# A nanobody against the Melainabacteria RelE toxin

The starting design was a nanobody: a single antibody domain that reaches its target mainly through three loops, CDR1, CDR2 and CDR3, held on a framework. Its target was the RelE toxin of an addiction module from an unclassified Candidatus Melainabacteria, possibly only one domain of it. RelE toxins typically halt growth by cutting messenger RNA. Structure prediction gave the starting nanobody no confident placement on the toxin, so its own contacts cannot be described.

Every structure and outcome below was computed by a model, and none has been tested in the laboratory. Whether any of these designs really binds is unknown. Residues are numbered sequentially along each chain, not by an antibody scheme.

Target: MNWQIIDYKFKKEIDNLPVQCKKKYAVFKYISEHSGLKGIGGYPGFKLEQLKGNLKGVYSVRLNIAYRVLFIVNEEKKLIEIYEVSKHEYNQ

Starting design: EVQLVESGGGLVQPGGSLRLSCAASGVTDDIIGVGWFRQAPGKGREFVATHIRTISVSRTNYADSVKGRFTISRDNAGNSVYLQMNSLRAEDTAVYYCLFGILRSSRGRRIEDYWGQGTQVTVSS

A model of the two together, with the target as the first chain:
Amino acid sequence: MNWQIIDYKFKKEIDNLPVQCKKKYAVFKYISEHSGLKGIGGYPGFKLEQLKGNLKGVYSVRLNIAYRVLFIVNEEKKLIEIYEVSKHEYNQ
Amino acid sequence: EVQLVESGGGLVQPGGSLRLSCAASGVTDDIIGVGWFRQAPGKGREFVATHIRTISVSRTNYADSVKGRFTISRDNAGNSVYLQMNSLRAEDTAVYYCLFGILRSSRGRRIEDYWGQGTQVTVSS
Repeated sequence: MNWQIIDYKFKKEIDNLPVQCKKKYAVFKYISEHSGLKGIGGYPGFKLEQLKGNLKGVYSVRLNIAYRVLFIVNEEKKLIEIYEVSKHEYNQ
Repeated sequence: EVQLVESGGGLVQPGGSLRLSCAASGVTDDIIGVGWFRQAPGKGREFVATHIRTISVSRTNYADSVKGRFTISRDNAGNSVYLQMNSLRAEDTAVYYCLFGILRSSRGRRIEDYWGQGTQVTVSS
């Protein structure tokens, strides 16, 4: 394993995901642990995006149309820290 | 309203040092990161340094042209950011702008950039 994924603060949110989103999160975690951001970028179904703005290193992936994971990448330390796991509703 | 005020610019000889400061007021959302950018006459605004701090990860990036000479820092209250500039060169002459990246919950989870008005740094013999 070359990368560490820091997600312990979001265990409840992950456990409460729909079954297919939990499976996709597990795939996200596996790929990230082995290949980091580069590996995730090779899977178009995640729809990897860097958040807009001039602060680089903050990204999102989609688990499905509604569920997202936001994370921060430290390339030097090979760390990915999960910042948010959430359902996005369009009525905000 | 978020307001940013830079200070600390001025005229300095090559090899000299300056410390820039930027203070934010009116911030009610999470400041996910801070930075400094600069703009020389006739050129676009270019990246100098950024610092992103989260609960368990901090990340600092510098432009190659300033690595080892410039240091970004942020006070513990988080509303001020600094740029220590050592071993200054003529090519460092520019207007320096501070940046606060604020993660706005009402804006679809976007980092919104807030810029200061700029402080002039001139390096000349």

## CDR1 and CDR3 beside Tyr83

The first step combined Gly33Asn in CDR1 with Arg109Gly and Ile111Val in CDR3. Together they were expected to help, and this design became the template. It now had a confident predicted pose. Asn33 lightly touched the target's Asn54, Leu55 and Tyr83. Gly109 made backbone hydrogen bonds to the target's Glu13 and Val85, while Val111 packed against Tyr83 and bonded to Glu84 through its backbone. Replacing a bulky arginine with glycine may have let CDR3 come closer, but the step cannot say which mutation mattered.

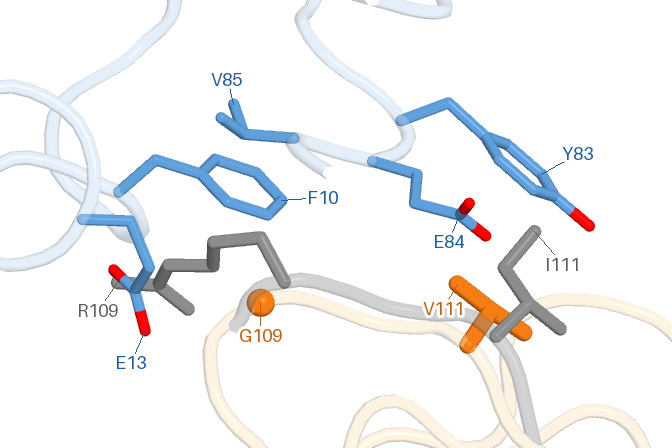
Arg109Gly and Ile111Val near the target's Phe10, Glu13, Tyr83, Glu84 and Val85, with the old binder laid onto the new pose; old side chains are gray, new ones orange and target residues blue. The close-ups each come from a single predicted structure, whose polar contacts are dashed; the text follows the consensus of the predictions, so the two can differ.

## CDR2 along Glu81

The next step joined Ser56Arg and Arg59Asn in CDR2 to Val111Thr in CDR3. The set was expected to hurt badly, so the template stayed. In the template, Ser56 hydrogen-bonded to the target's Glu81 with its side chain and to Asn74 and Glu81 with its backbone. Arg59 reached the backbone of Gly57 and Val73, and Val111 covered Tyr83. The variant had no confident pose, which removed all of these from view. Arginine is much larger than serine and may have crowded the site, though the blame cannot be divided among the three.

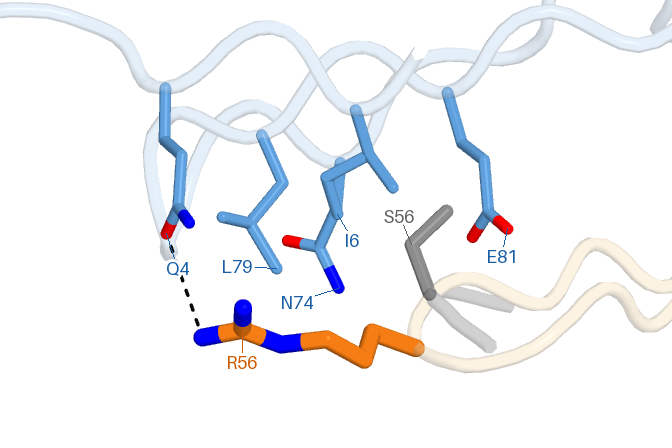
Ser56Arg near the target's Gln4, Ile6, Asn74, Leu79 and Glu81.

Ile55Leu and Ser56Glu in CDR2 were then tried with Gly108Met in CDR3. A large loss was predicted, and the template was kept. Ile55 had packed on the target's Ile6 and Tyr8 and held Glu81 through its backbone, next to the Ser56 contacts. Gly108 only grazed Glu13 and Val85. No reliable placement remained. Glutamate at position 56 would probably have set one negative charge against another at Glu81, but the other two mutations may have contributed.

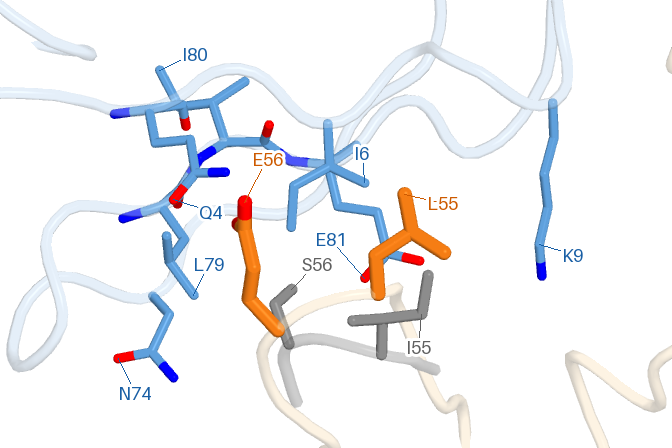
Ser56Glu and Ile55Leu near the target's Gln4, Ile6, Lys9, Asn74, Leu79, Ile80 and Glu81, with the variant laid onto the earlier design's pose.

## Asn54, Lys9 and Phe10

Leu99Val, at the start of CDR3, was made alone. It was expected neither to help nor to hurt noticeably, and the template did not change. Leu99 had made only slight contact with the target's Asn54, and Val99 made no lasting contact. With so little to lose, a shorter greasy side chain plausibly cost nothing.

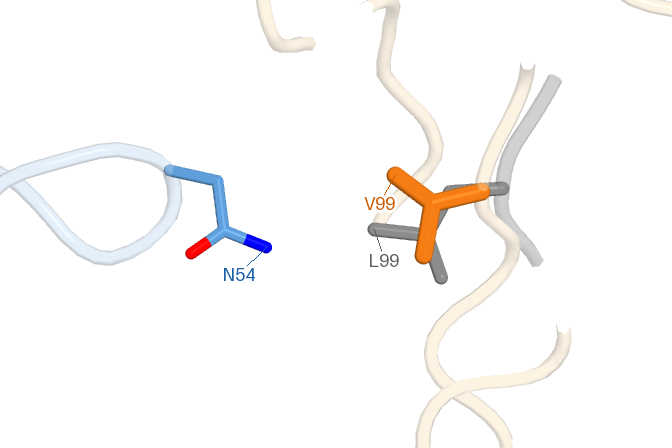
Leu99Val near the target's Asn54.

The next step changed Asp30Ser and Asn33Tyr in CDR1 and Gly108Arg in CDR3. It was expected to hurt severely, leaving the template in place. Asp30 had formed a salt bridge with the target's Lys9, while Asn33 and Gly108 had made only light contacts. The variant lost its confident pose. Serine carries no charge to pair with Lys9, a likely part of the cost, although the two larger side chains cannot be cleared.

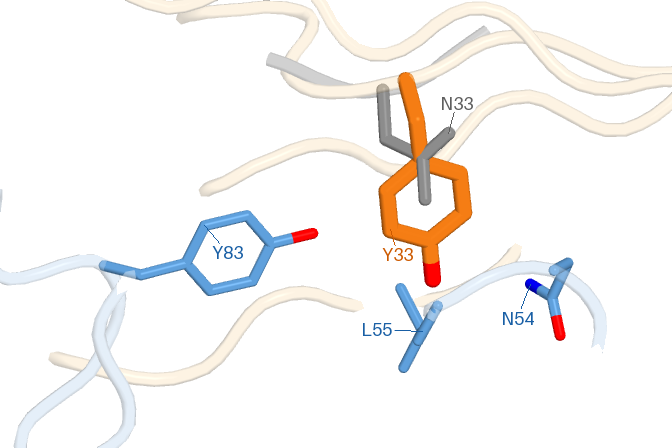
Asn33Tyr near the target's Asn54, Leu55 and Tyr83.

Leu103Tyr, in the middle of CDR3, came next as a single mutation. It was expected to hurt a great deal, and the template stood. Leu103 had packed on the target's Phe10, a contact between two greasy side chains. With tyrosine, no confident pose was found. The larger, partly polar ring probably suited this spot less well than leucine.

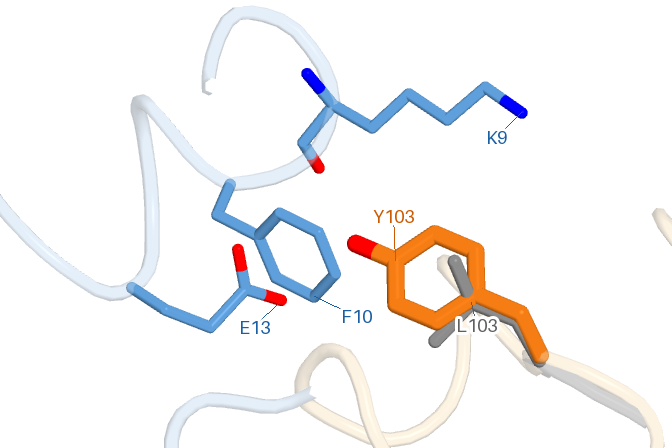
Leu103Tyr near the target's Lys9, Phe10 and Glu13, with the variant laid onto the earlier design's pose.

Thr50Val, in CDR2, was also tested alone. This one was expected to help, and it became the new template. Both threonine and valine packed on the target's Asn54, so the change showed up elsewhere. Ile55 gained packing on Lys9 and Glu81, and Arg59 on Ile72, while Thr54 and Ser56 gave up packing on Glu81 and Asn61 gave it up on Lys56. This mixed exchange does not clearly explain the gain.

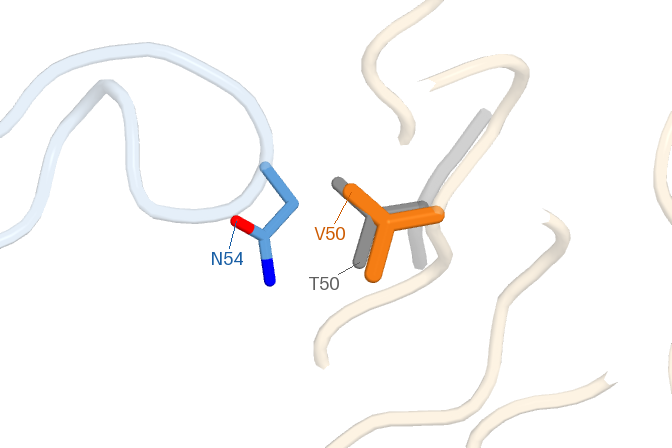
Thr50Val near the target's Asn54.

Val50Asn was then combined with Leu99Tyr and Gly109His in CDR3. The trio was expected to hurt badly, and the template was retained. Here the pose survived, with new contacts. Asn50 hydrogen-bonded to the backbone of the target's Lys56 instead of packing on Asn54, where Tyr99 now packed. His109 packed on Phe10 and Glu13 and kept a backbone bond to Glu13, adding one from its side chain. However, the backbone pairing of Gly109 with Val85 was gone, as was Ile55's packing on Tyr8 and Lys9. Losing that pairing may have outweighed the gains, but no single mutation can be blamed.

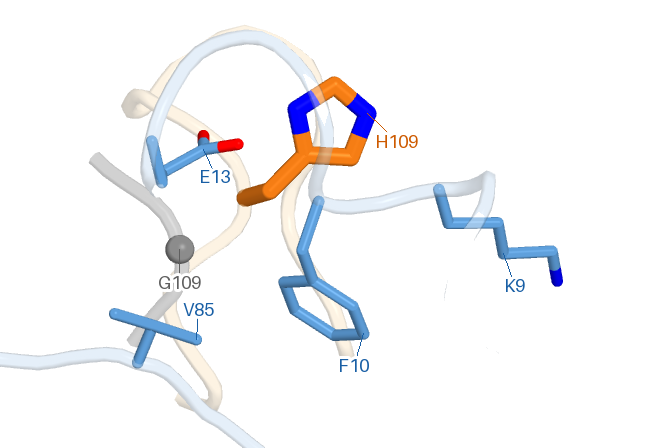
Gly109His near the target's Lys9, Phe10, Glu13 and Val85.

## The edge at Glu84, Ser86 and Lys87

Val50Asn returned, this time with Arg110Leu and Val111Glu in CDR3. Again the prediction was a large loss, with the template unchanged. Arg110 had packed on the target's Glu84 and Ser86 and hydrogen-bonded to the backbone of Lys87, while Val111 had covered Tyr83. None of this was confidently placed in the variant. Glutamate at position 111 would bring negative charge close to the target's Glu84, a plausible penalty, though the step does not isolate it.

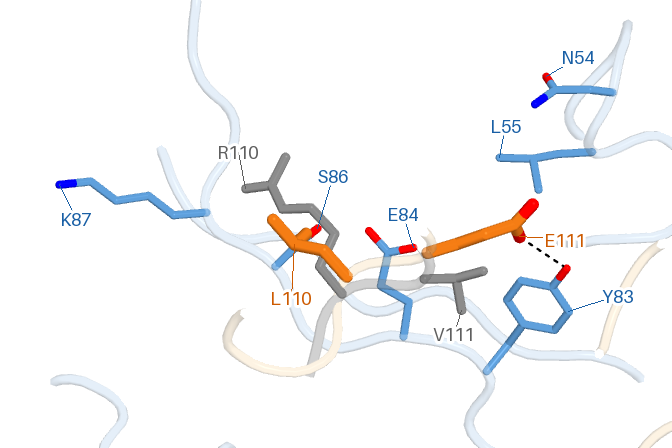
Val111Glu and Arg110Leu near the target's Asn54, Leu55, Tyr83, Glu84, Ser86 and Lys87.

## CDR2 and the neighboring Asn54 contact

Thr54Gln, in CDR2, was made alone. It was expected to hurt severely, and the template held. Thr54 had hydrogen-bonded to the target's Glu81. Glutamine can also form hydrogen bonds, yet the confident pose disappeared, so its greater length is the likelier problem.

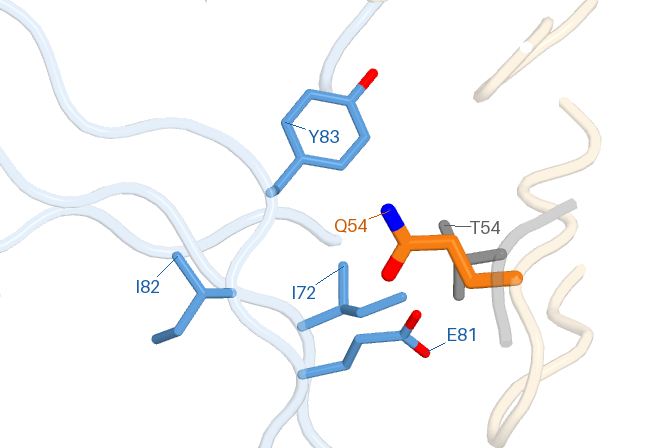
Thr54Gln near the target's Ile72, Glu81, Ile82 and Tyr83.

Position 99 was revisited with Leu99Arg. It was expected to help, and the design replaced the template. Where leucine had only brushed the target's Asn54, arginine formed a hydrogen bond to it. Ile52 also gained packing on Leu55, and Ser56 on Glu81. A long polar side chain probably suits polar Asn54 better than a greasy one.

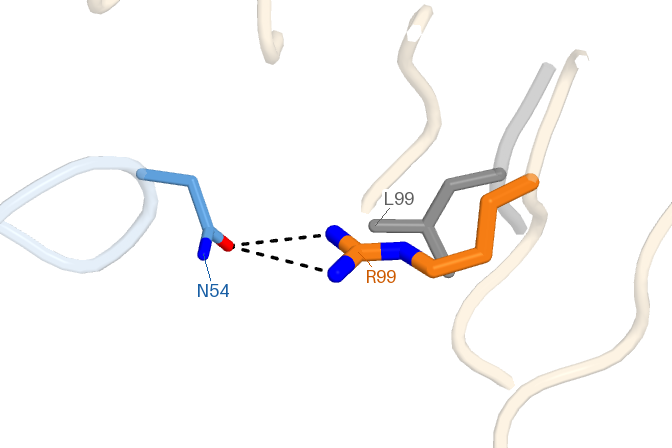
Leu99Arg near the target's Asn54.

Ile52Pro, in CDR2, followed. It was expected to be very damaging, so the template was untouched. Ile52 had packed on the target's Leu55, and with proline no confident pose remained. Proline stiffens the backbone, which may have disturbed CDR2 as well as removing a greasy contact.

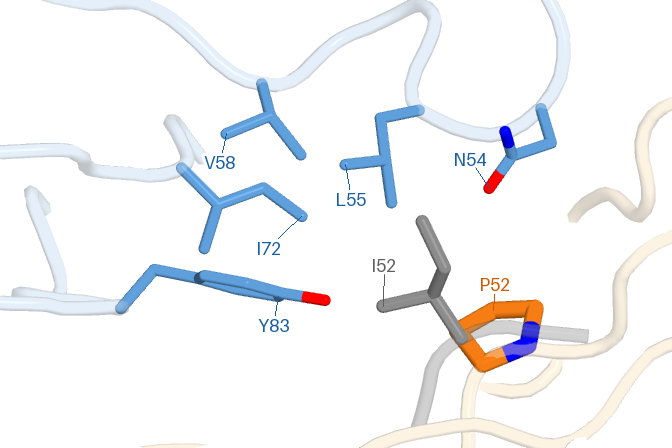
Ile52Pro near the target's Asn54, Leu55, Val58, Ile72 and Tyr83, with the variant laid onto the earlier design's pose.

Arg59Val, at the far end of CDR2, was expected to hurt badly too, and the template carried on. Arg59 had hydrogen-bonded to the backbone of the target's Gly57 while packing on Ile72. The variant had no trustworthy placement. Valine's short, greasy side chain cannot make that hydrogen bond, a probable reason for the loss.

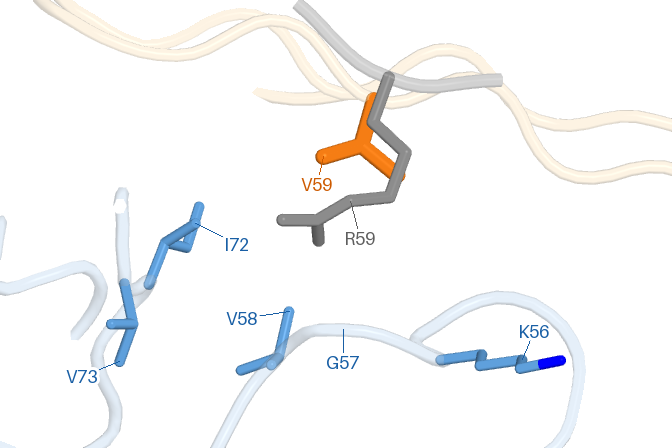
Arg59Val near the target's Lys56, Gly57, Val58, Ile72 and Val73.

## The far end of CDR3

Arg110Trp was tried by itself. It was expected to hurt severely, and the template remained. Tryptophan still packed on the target's Glu84 and Ser86, as arginine had, though Arg59 lost its packing on Ile72. Since the local packing survived, the loss of positive charge beside acidic Glu84 is a reasonable suspect.

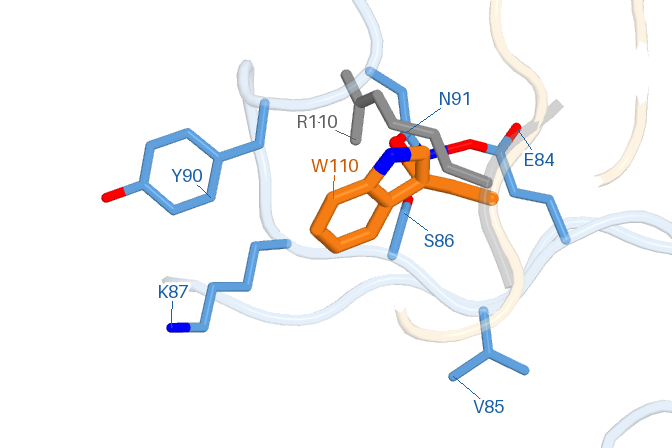
Arg110Trp near the target's Glu84, Val85, Ser86, Lys87, Tyr90 and Asn91.

Arg107Ser and Val111Ile were introduced together, the second restoring the starting residue. The pair was expected to help, and it supplied the next template. Neither residue at position 107 held a steady target contact. Ile111 kept valine's packing on Tyr83 and its backbone bond to Glu84, while Val57 in CDR2 gained packing on Asn74. These contacts do not explain much of the improvement or show which mutation produced it.

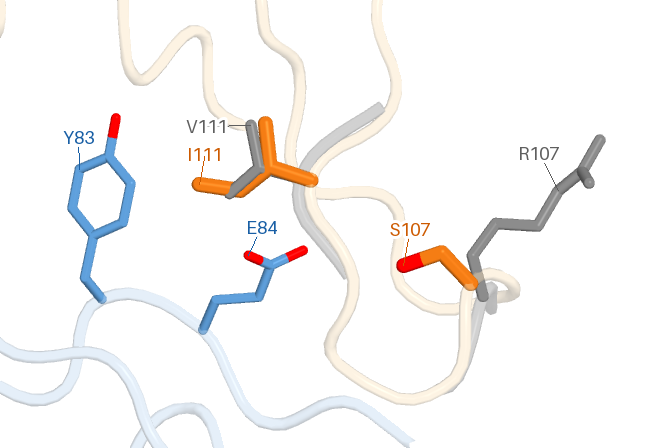
Val111Ile and Arg107Ser near the target's Tyr83 and Glu84.

Leu103Phe put another aromatic ring at position 103. It was expected to hurt, less drastically than tyrosine had, and the template was kept. Phenylalanine packed on both Lys9 and Phe10 of the target, and Arg110 gained packing on Ser86, but Val57 lost Asn74. More contact at this site did not mean a better prediction; the larger ring may simply fit less comfortably than leucine.

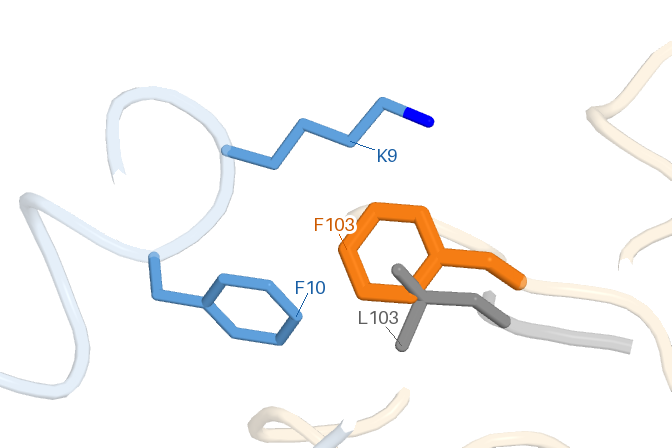
Leu103Phe near the target's Lys9 and Phe10.

## CDR2 beneath Tyr83

Thr54Val, a single mutation in CDR2, was expected to make almost no difference, so the template stayed. Thr54 had hydrogen-bonded to the target's Glu81 and packed on Tyr83. Valine lost the side-chain bond but packed on Ile72, Glu81 and Tyr83, with a backbone bond to Lys9. Val57 gained contacts with Leu79 and Glu81, whereas Ser56 lost some with Asn74 and Leu79. Valine is close to threonine in size, which may be why the exchange balanced out.

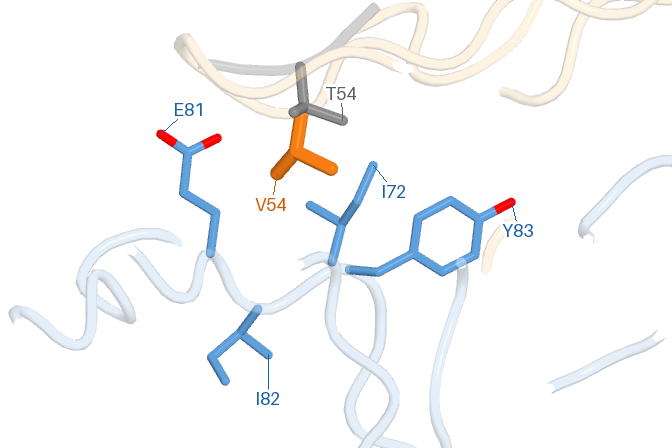
Thr54Val near the target's Ile72, Glu81, Ile82 and Tyr83.

## The final complex

The best design was the template set by Arg107Ser and Val111Ile. It differed from the start by Gly33Asn, Thr50Val, Leu99Arg, Arg107Ser and Arg109Gly, was expected to bind far better, and had a confident predicted interface.

Final design: EVQLVESGGGLVQPGGSLRLSCAASGVTDDIINVGWFRQAPGKGREFVAVHIRTISVSRTNYADSVKGRFTISRDNAGNSVYLQMNSLRAEDTAVYYCRFGILRSSSGGRIEDYWGQGTQVTVSS

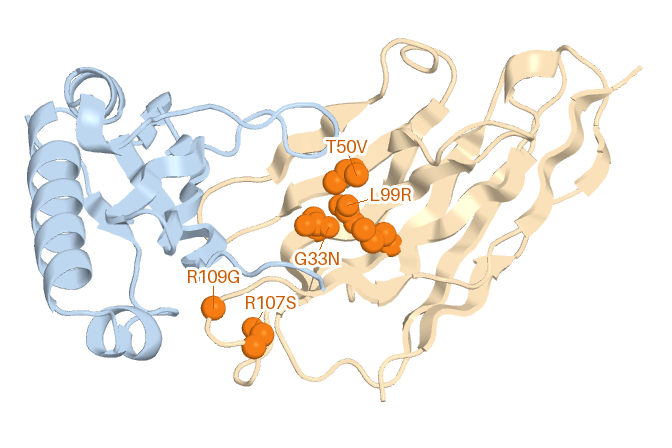
The whole final complex, with the target in pale blue, the binder in pale orange and the side chains that differ from the start as orange spheres.

## What this target wants from a binder

The predictions favored a CDR2 that lies along the target's Glu81 and Tyr83. Position 54 needed a compact side chain, with threonine and valine about equal and glutamine far worse. Position 52 favored isoleucine over proline, and position 59 favored a long arginine over valine. Serine at 56 suited Glu81, while arginine and glutamate there appeared only in failed combinations.

Around Asn54, valine at 50 was favored over threonine, and arginine at 99 over leucine. Near Phe10, leucine at 103 was favored over either aromatic ring tried. Arginine at 110 was favored beside Glu84, even over a tryptophan that kept the packing.

Other lessons are less certain because mutations came together. Aspartate at 30 probably helps by pairing with Lys9, glycine at 108 and 109 may keep CDR3 close, and a greasy residue at 111 seems to suit Tyr83, with valine and isoleucine both appearing in improved designs. What to avoid, on this evidence, is bulk in tight spots, negative charge facing Glu81 or Glu84, and the assumption that more contacts mean a better binder.